Nanobody design against a Mesotoga PfkB family carbohydrate kinase

Target kinase sequence, possibly a single domain: MLRYVSIITPNEMEMAELAGYNLGNEDATAKLHKMGCEDVLLRRGNKGVFFSGRSKSLVVLAFKVRVIDSTAAGDVFSGAFACSLDRKLDLHDSLRYACAAAALSVTRRGAQKSVPRNEEIESLLGE

Starting nanobody sequence: QVQLQESGGGLVQPGGSLRLSCAASGTDVSTYQMGWYRQAPGKERELVASIDKYRYKMYAESVEGRFTISRDNVKNTLYLQMNSLKPEDTAMYYCRDFDSNSWGQGTQVTVSS

Modelled complex:
């Protein structure tokens, strides 16, 4: 994991397993950077995401929505994030886009989830 | 090089108010994300408030409704207005520039009768 990806995307439990328990987000991500991770994207569920790069960091809060089914939220986030980077959006816009996609996905039922359509995501971002 | 200088901390009684300032140089407070963190003794440093390049403001649940983050682009200064202060708000408060991962030295806020 550490040396095979340019961005690792742990959730809070995975972060504790990688960096150790009893560390705050900044200390834990700093430890991962020392271990060779270039960029760390900590997924915090309904608290949003924390990005830590070598020179920049960023916090993006989750969109407040009524949760019906959160099963696919992580996969939808990751797919939307990858799509937004492929579209050359900057990091801030990419994370907001991915958070919006994940928020839409949790308002829906179903085991077969894909990234919401771009028009739906843009509508939520425009609010 | 980025430098962040906090000021405005002090001793205040419960229910009181303080306004923290963070004067920035070497960075522009308006072009990326800026934030205020706090650290109480024996606790982890926590995000209190942030403001991004779109002027969206974010607050920790424990301070929402009582604290207001703002910035003055002419003075290149970030502010935290703290109202209805409680003993649990006692902490060292730090300014952070997310664009450079820079921190200020902190300003102490103590809420005590």
């Amino acid at each position: 994991m550490l040396r095979y990806v340019s961005i690792i995307t742990p959730n809070e439990m995975e972060m504790a397993e990688l960096a150790g328990y009893n560390l705050g987000n900044e200390d834990a991500t700093a430890k991962l950077h020392k271990m060779g991770c270039e960029d760390v994207l900590l997924r915090r569920g309904n608290k949003g995401v924390f990005f830590s790069g070598r020179s920049k960091s960023l916090v993006v809060l989750a969109f407040k929505v009524r949760v019906i089914d959160s099963t696919a939220a992580g996969d939808v986030f990751s797919g939307a994030f990858a799509c937004s980077l492929d579209r050359k959006l900057d990091l801030h816009d990419s994370l907001r886009y991915a958070c919006a996609a994940a928020a839409l996905s949790v308002t829906r039922r179903g085991a077969q989830k894909s990234v919401p359509r771009n028009e739906e995501i843009e509508s939520l971002l425009g609010e | 090089q980025v430098q962040l200088q906090e000021s405005g901390g002090g001793l205040v009684q419960p229910g009181g108010s303080l306004r923290l300032s963070c004067a920035a140089s070497g960075t522009d407070v308006s072009t990326y994300q800026m934030g205020w963190y706090r650290q109480a003794p024996g606790k982890e440093r926590e995000l209190v408030a942030s403001i991004d390049k779109y002027r969206y403001k974010m607050y920790a649940e424990s301070v929402e409704g009582r604290f207001t983050i703002s910035r003055d682009n002419v003075k290149n200064t970030l502010y935290l207005q703290m109202n209805s202060l409680k003993p649990e708000d006692t902490a060292m408060y730090y300014c952070r520039d997310f664009d450079s991962n820079s921190w200020g030295q902190g300003t102490q806020v103590t809420v005590s009768s």

The site centered on a target strand running through Ser57, Leu58 and Val59, preceded by a loop carrying Ser55 and Lys56. Target Glu26 lay on one flanking helix, and His92 and Asp93 on another, next to Asp90. Residues are numbered sequentially along each chain, not by an antibody scheme.

All structures and outcomes here reflect a model's predictions, and none was measured in a laboratory. Each round made replacements in the parent sequence, meaning the best design up to then, and was judged against it.

1. Lys53Tyr in CDR2 was paired with Arg96His in CDR3. The lysine had formed a salt bridge with target Asp90 and leaned on His92, while the arginine had a salt bridge to target Glu26 and a hydrogen bond to Ser57. The pair was computed to be strongly unfavorable and was dropped. The model could not place the variant reliably. Removing positive charges that faced target acids was a plausible cause, though neither replacement was tested alone.

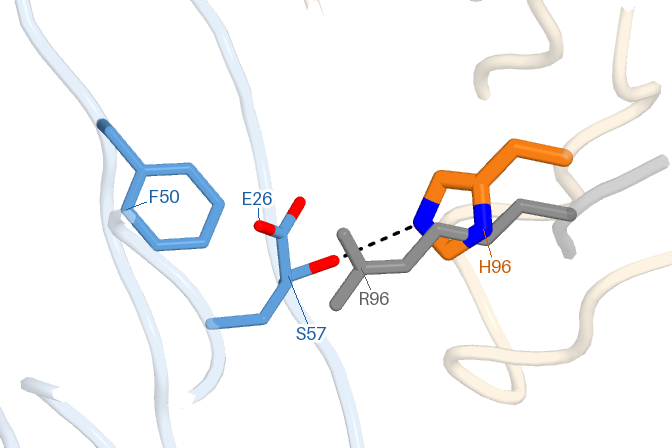
Arg96His with target Glu26, Phe50 and Ser57; in close-ups the old side chain is gray, the new one orange and the target's residues blue. In every panel, a dashed line is a polar contact in that particular model; the text counts only contacts that most of the models share.

2. Tyr32Ile in CDR1 came with Asp99Gly in CDR3. The tyrosine had rested on target Leu58 and hydrogen-bonded to the Ser57 backbone, and the aspartate had formed a salt bridge with target Lys56. This variant came out behind in the prediction. Ile32 kept no stable contact, and Gly99 only grazed target Ser55 and Lys56. Both side chains were probably too small to reach the old partners.

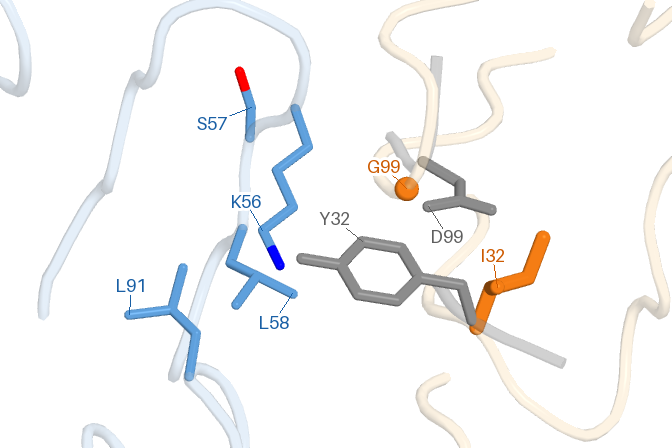
Tyr32Ile and Asp99Gly with target Lys56, Ser57, Leu58 and Leu91.

3. Tyr32Phe removed the hydroxyl from the ring beside target Ser57 and Leu58, and Asp52Ser shortened a CDR2 residue that had packed against and hydrogen-bonded to target His92. By the model, the variant was far less likely to bind. No dependable complex emerged. Either replacement could have cost a hydrogen bond, but their effects could not be separated.

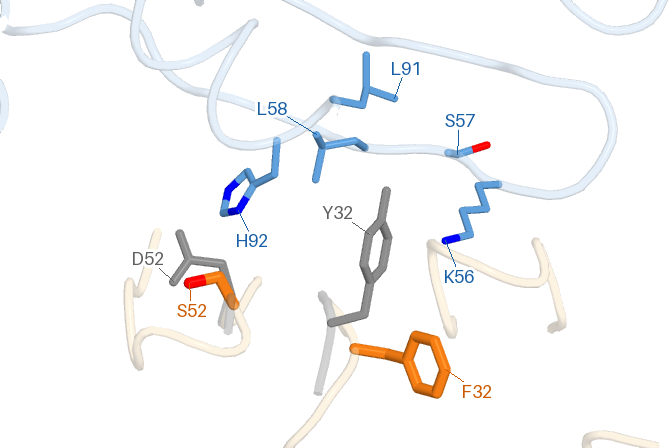
Asp52Ser and Tyr32Phe laid onto the parent's pose, with target Ser57, Leu58 and His92.

4. Met58Gln in CDR2 accompanied Asn101Leu in CDR3. The methionine had lain against target Val59 and Leu61, and the asparagine had touched target Lys56 and hydrogen-bonded to Ser57. The prediction was essentially level, so the parent sequence stayed. Gln58 hydrogen-bonded to the backbone of target Val59 and Leu61, and Leu101 lay along target Ser55 to Ser57. These gains may have been offset by losses, including the hydrogen bond from binder Arg96 to target Ser57.

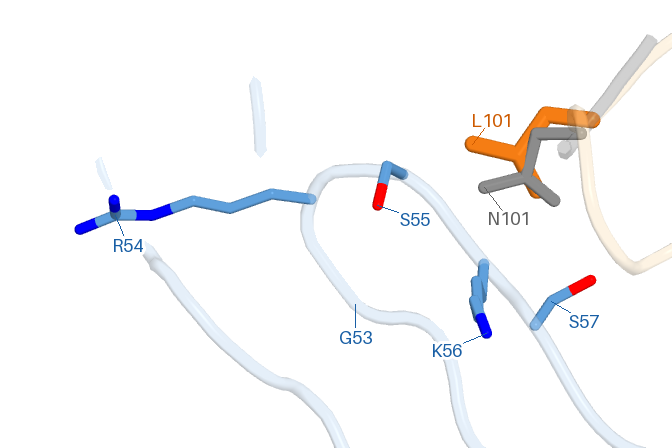
Asn101Leu with target Ser55, Lys56 and Ser57.

5. Asp99Asn, made alone, exchanged the carboxylate that had paired with target Lys56 for an amide. It was predicted to improve binding, and the variant became the parent sequence. Asn99 hydrogen-bonded to the same lysine, and binder Tyr32 now packed on it too. An exposed salt bridge often gains little over contact with water, so a neutral partner may have held the lysine at a lower cost in desolvation.

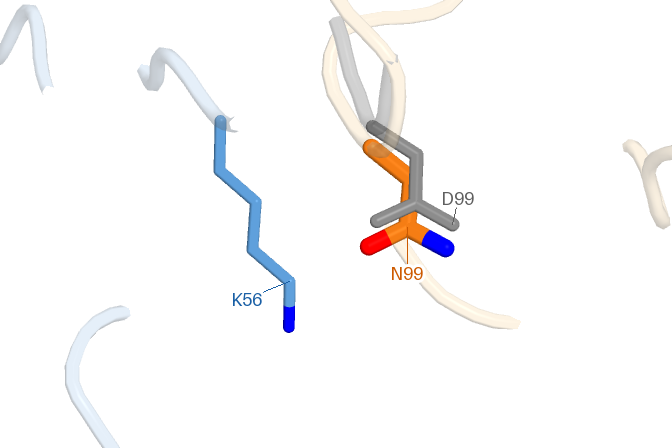
Asp99Asn with target Lys56.

6. Asp52Arg, Tyr56Lys and Tyr59Trp in CDR2 were combined with Phe98Tyr in CDR3. Asp52 had bonded to target His92, while neither tyrosine had a lasting contact. Phe98 had packed on target Ser57 and Val59, its backbone hydrogen-bonded to that of Ser57. The variant came out far behind in the prediction, with no trustworthy pose. A long, positive arginine in place of the short acid was one suspect, and a hydroxyl added against the strand was another.

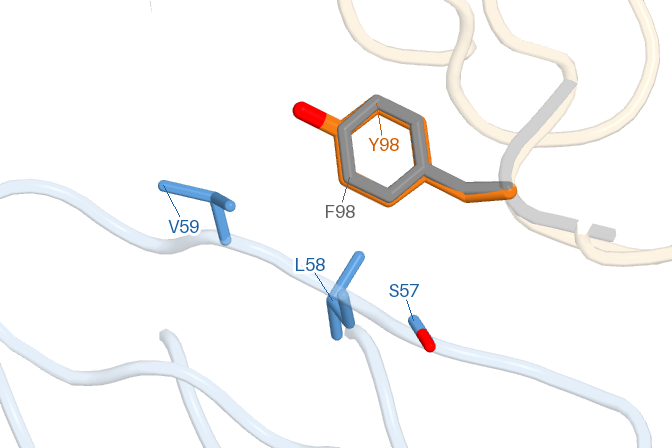
Phe98Tyr laid onto the parent's pose, with target Ser57, Leu58 and Val59.

7. This round made Tyr54Asn and Tyr56Trp in CDR2, with Phe98Gln and Ser100Asn in CDR3. Tyr54 had packed on target His92 and hydrogen-bonded to Asp93, and Phe98 had covered the target strand. Tyr56 had no regular partner, and Ser100 only brushed target Ser55. The set was predicted to impair binding severely. The model settled on no convincing arrangement, perhaps because polar amides could not supply the packing of the rings at 54 and 98.

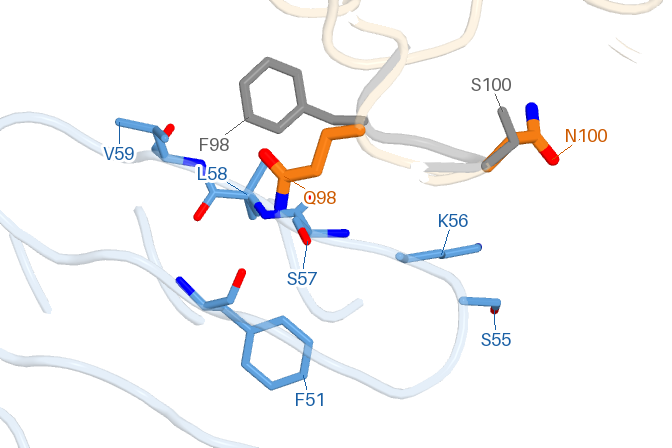
Phe98Gln and Ser100Asn laid onto the parent's pose, with target Ser55, Ser57 and Val59.

8. Tyr56Phe altered a binder residue without a steady partner, and Phe98Met replaced the ring on target Ser57 and Val59. The pair was computed to be about neutral and was not kept. Phe56 stayed out of contact, while Met98 preserved the backbone hydrogen bond and packed on target Ser57 and Leu58. Position 98 apparently could use a nonpolar side chain without a ring.

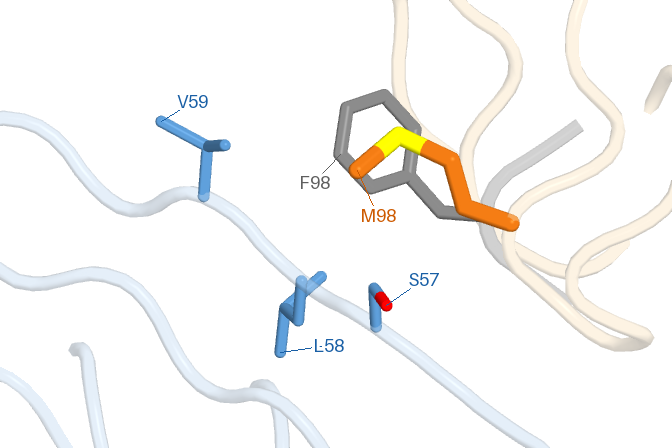
Phe98Met with target Ser57, Leu58 and Val59.

9. Tyr32Trp was tried with Tyr56Ala, Tyr59Trp and Asn101Leu. Tyr32 had packed on target Lys56 and Leu58, and Asn101 on target Lys56, with both hydrogen-bonding to Ser57. The CDR2 tyrosines had no stable contacts. By the model, the variant was about as likely to bind as the parent sequence, which was retained. Trp32 kept the bond to the Ser57 backbone and extended to target Leu91 and His92, suggesting room for a larger ring with a hydrogen-bond donor. Leu101 again traded hydrogen bonding for packing, and Ala56 and Trp59 found no partners.

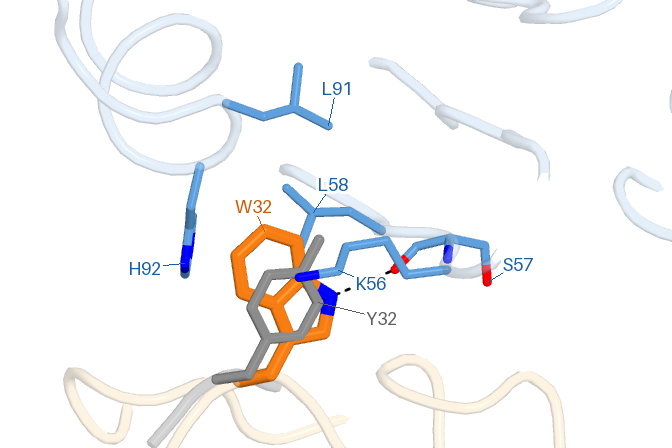
Tyr32Trp with target Lys56, Ser57, Leu58, Leu91 and His92.

10. Gln33Arg in CDR1 joined Asp52Asn, Tyr59Leu and Asn101Leu. Gln33 had packed on target Leu58 and Val59 and hydrogen-bonded to the Val59 backbone. Asp52 had engaged target His92, Asn101 had met target Lys56 and Ser57, and Tyr59 had no fixed partner. The combination was computed to be highly unfavorable, and its placement was uncertain. Since Leu101 had been tolerated before, suspicion fell mainly on the bulky charge at 33 or the lost charge at 52.

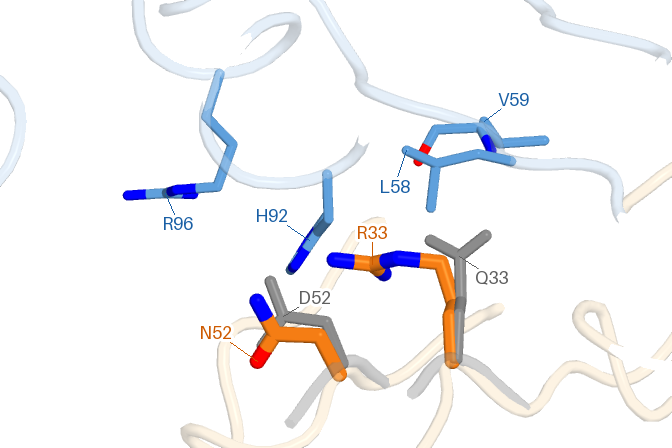
Gln33Arg and Asp52Asn laid onto the parent's pose, with target Leu58, Val59, His92 and Arg96.

11. Tyr59His changed a CDR2 residue with no consistent contact, and Ser100Arg changed a CDR3 residue that skimmed target Ser55. The prediction put the variant far behind. His59 still lacked a partner and Arg100 still only skimmed Ser55, yet binder Tyr32 lost its hold on target Lys56, Ser57 and Leu58. The effect seemed indirect, and the new residues' own contacts did not explain it.

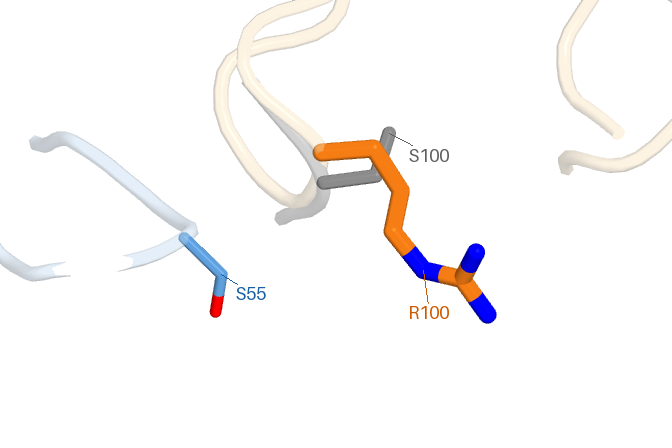
Ser100Arg with target Ser55.

12. Asn101Arg alone replaced the amide that had packed on target Lys56 and hydrogen-bonded to Ser57. It was predicted to impair binding greatly. Arg101 nevertheless hydrogen-bonded to target Ser52 and the Gly53 backbone and packed along Ser55 to Ser57, while binder Arg96 lost its bond to Ser57. The cost of confining a charge against this loop, close to target Lys56, may have outweighed the added contacts.

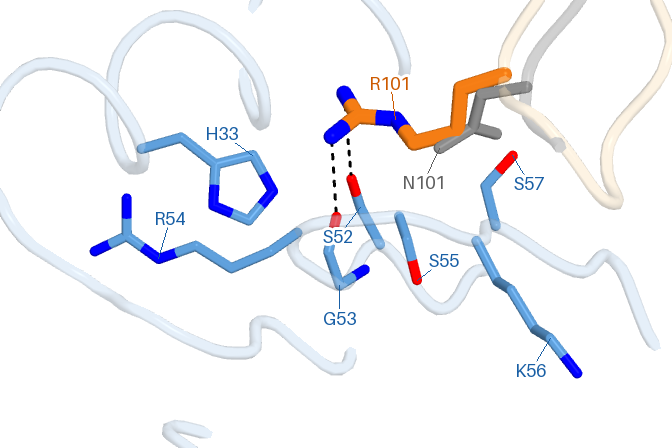
Asn101Arg with target Ser52, Gly53, Ser55, Lys56 and Ser57.

13. Gln33Glu, Met58Phe, Ser100Gly and Asn101His were made together. Gln33 had bonded to the backbone of target Val59, Met58 had lain on target Val60 and Leu61, Ser100 had grazed target Ser55, and Asn101 had held target Lys56 and Ser57. The model rated this variant much less likely to bind and gave it no reliable pose. Glutamate lacks glutamine's hydrogen-bond donor and would have put a charge against a nonpolar stretch of strand, though the other replacements could also have contributed.

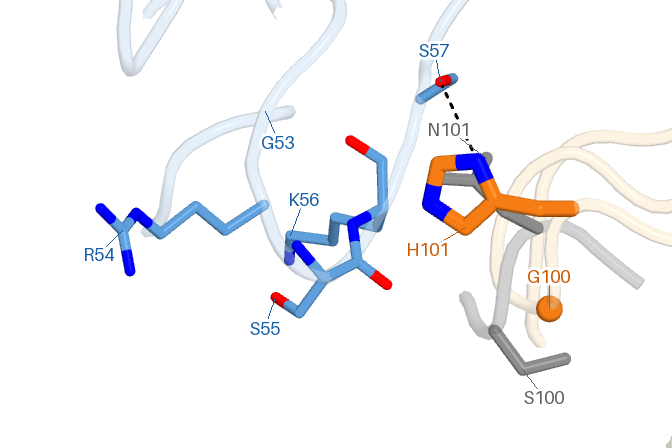
Asn101His and Ser100Gly with target Ser55, Lys56 and Ser57.

14. Tyr54Arg replaced the ring that had packed on target His92 and bonded to Asp93, and Asn99Tyr replaced the amide bonded to target Lys56. The pair was computed to be unfavorable. Arg54 stayed on His92 and formed a salt bridge with Asp93, but Tyr99 merely packed on the lysine, and framework Tyr37 of the binder lost target Glu26. The new salt bridge apparently did not make up for those losses.

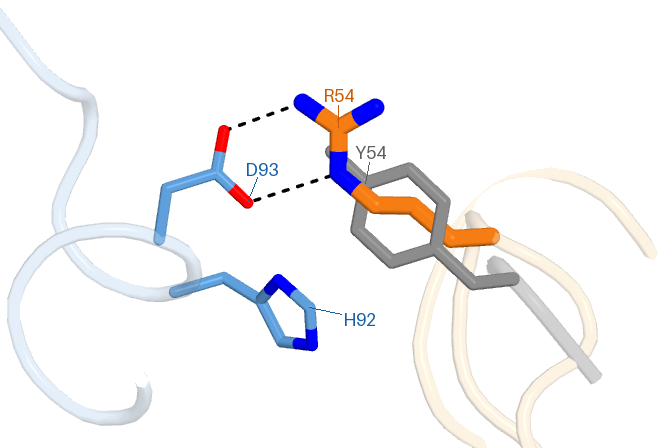
Tyr54Arg with target His92 and Asp93.

15. Asn101Asp, by itself, put an acid where the amide had touched target Lys56 and bonded to both the side chain and backbone of Ser57. It came out behind in the prediction. Asp101 kept only the side-chain bond and formed no salt bridge with the lysine, which also lost its packing against binder Tyr32. Together with round 12, this suggested that neither sign of charge suited position 101.

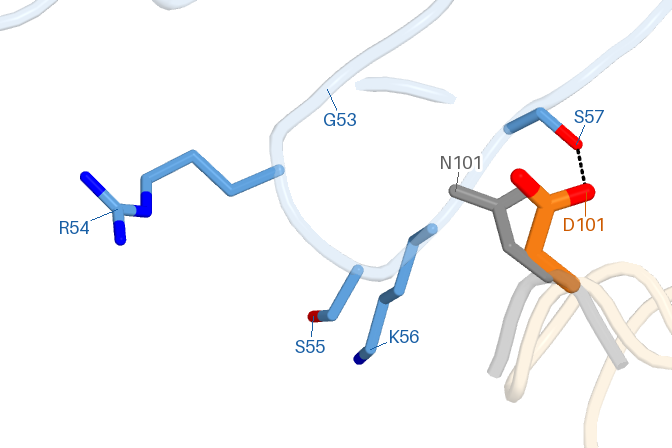
Asn101Asp with target Ser55, Lys56 and Ser57.

16. Ser50Thr enlarged a CDR2 residue with no steady contact, and Arg96Lys changed the CDR3 residue linking target Glu26 and Ser57. The variant was more likely to bind, by the model, and became the parent sequence. Lys96 kept both links, and Thr50 lightly touched target Val59. Elsewhere, binder Leu47 reached target Leu61, binder Trp103 packed on Glu26, and binder Asp52 formed a salt bridge with the target's Arg96. The slimmer lysine tip may have allowed a closer fit, but the credit could not be divided between the replacements.

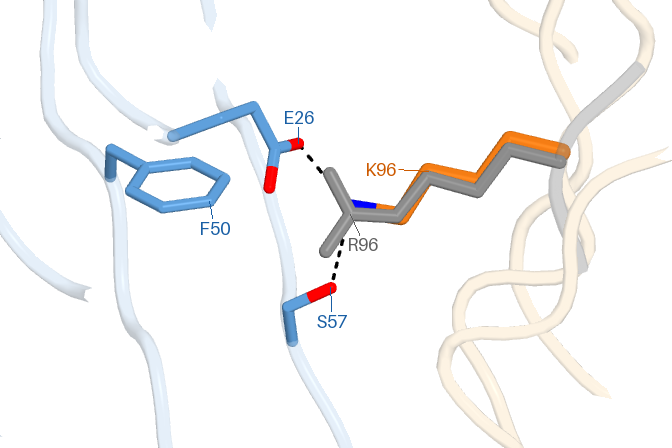
Arg96Lys with target Glu26, Phe50 and Ser57.

17. Tyr56Lys, Met58Gln, Ser100Thr and Asn101Leu were combined. In this parent sequence, Tyr56 had rested on target Arg96, Met58 on target Val60 and Leu61, and Ser100 lightly on target Ser55, while Asn101 had contacted target Lys56 and Ser57. The set was computed to be favorable and was kept. The binder's new Lys56 hydrogen-bonded to the backbone of target Gly126, and Gln58 to that of Val59 and Leu61. Leu101 lay along target Ser55 to Ser57, and Thr100 remained peripheral. Because Gln58 and Leu101 together had been neutral in round 4, the gain may have depended on their new companions or the changed parent sequence.

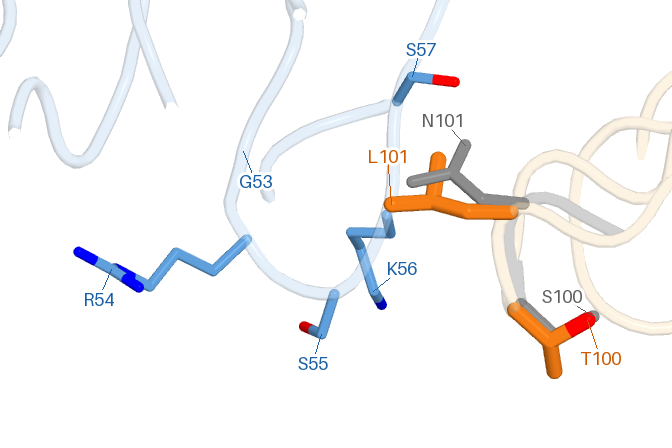
Asn101Leu and Ser100Thr with target Ser55, Lys56 and Ser57.

The design from round 17 was the best overall, with a confidently modelled interface, and was predicted to be far more likely to bind than the start. It carried Ser50Thr, Tyr56Lys, Met58Gln, Arg96Lys, Asp99Asn, Ser100Thr and Asn101Leu.

Final nanobody sequence: QVQLQESGGGLVQPGGSLRLSCAASGTDVSTYQMGWYRQAPGKERELVATIDKYRKKQYAESVEGRFTISRDNVKNTLYLQMNSLKPEDTAMYYCKDFNTLSWGQGTQVTVSS

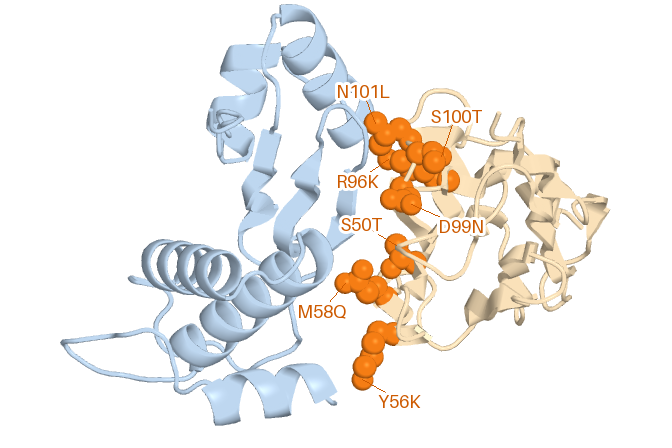
The whole final complex, with the target pale blue, the binder pale orange and side chains that differ from the start as orange spheres.

The predictions favored a binder that combined backbone hydrogen bonds with nonpolar packing along the target's Ser57 to Leu61 stretch. That meant a ring with a donor at binder position 32 (Tyr or Trp), Gln at 33, a nonpolar residue at 98 (Phe or Met), and Gln or Met at 58. Near target Lys56, they favored uncharged binder side chains: Asn at 99 and Leu or Asn at 101.

On the flanks, the favored designs met target acids with positive charge, placing binder Lys96 at Glu26, helped by Tyr37 and Trp103, and binder Lys53 at Asp90 and Asp93. Binder Asp52 and Tyr54 held target His92.

The clearest thing to avoid in the predictions was charge at binder position 101. Variants that altered 33, 52, 53 or 54, or put His at 96 or Arg at 100, also fell behind, although always with other replacements present. Added contacts or a new salt bridge did not by themselves mean better predicted binding.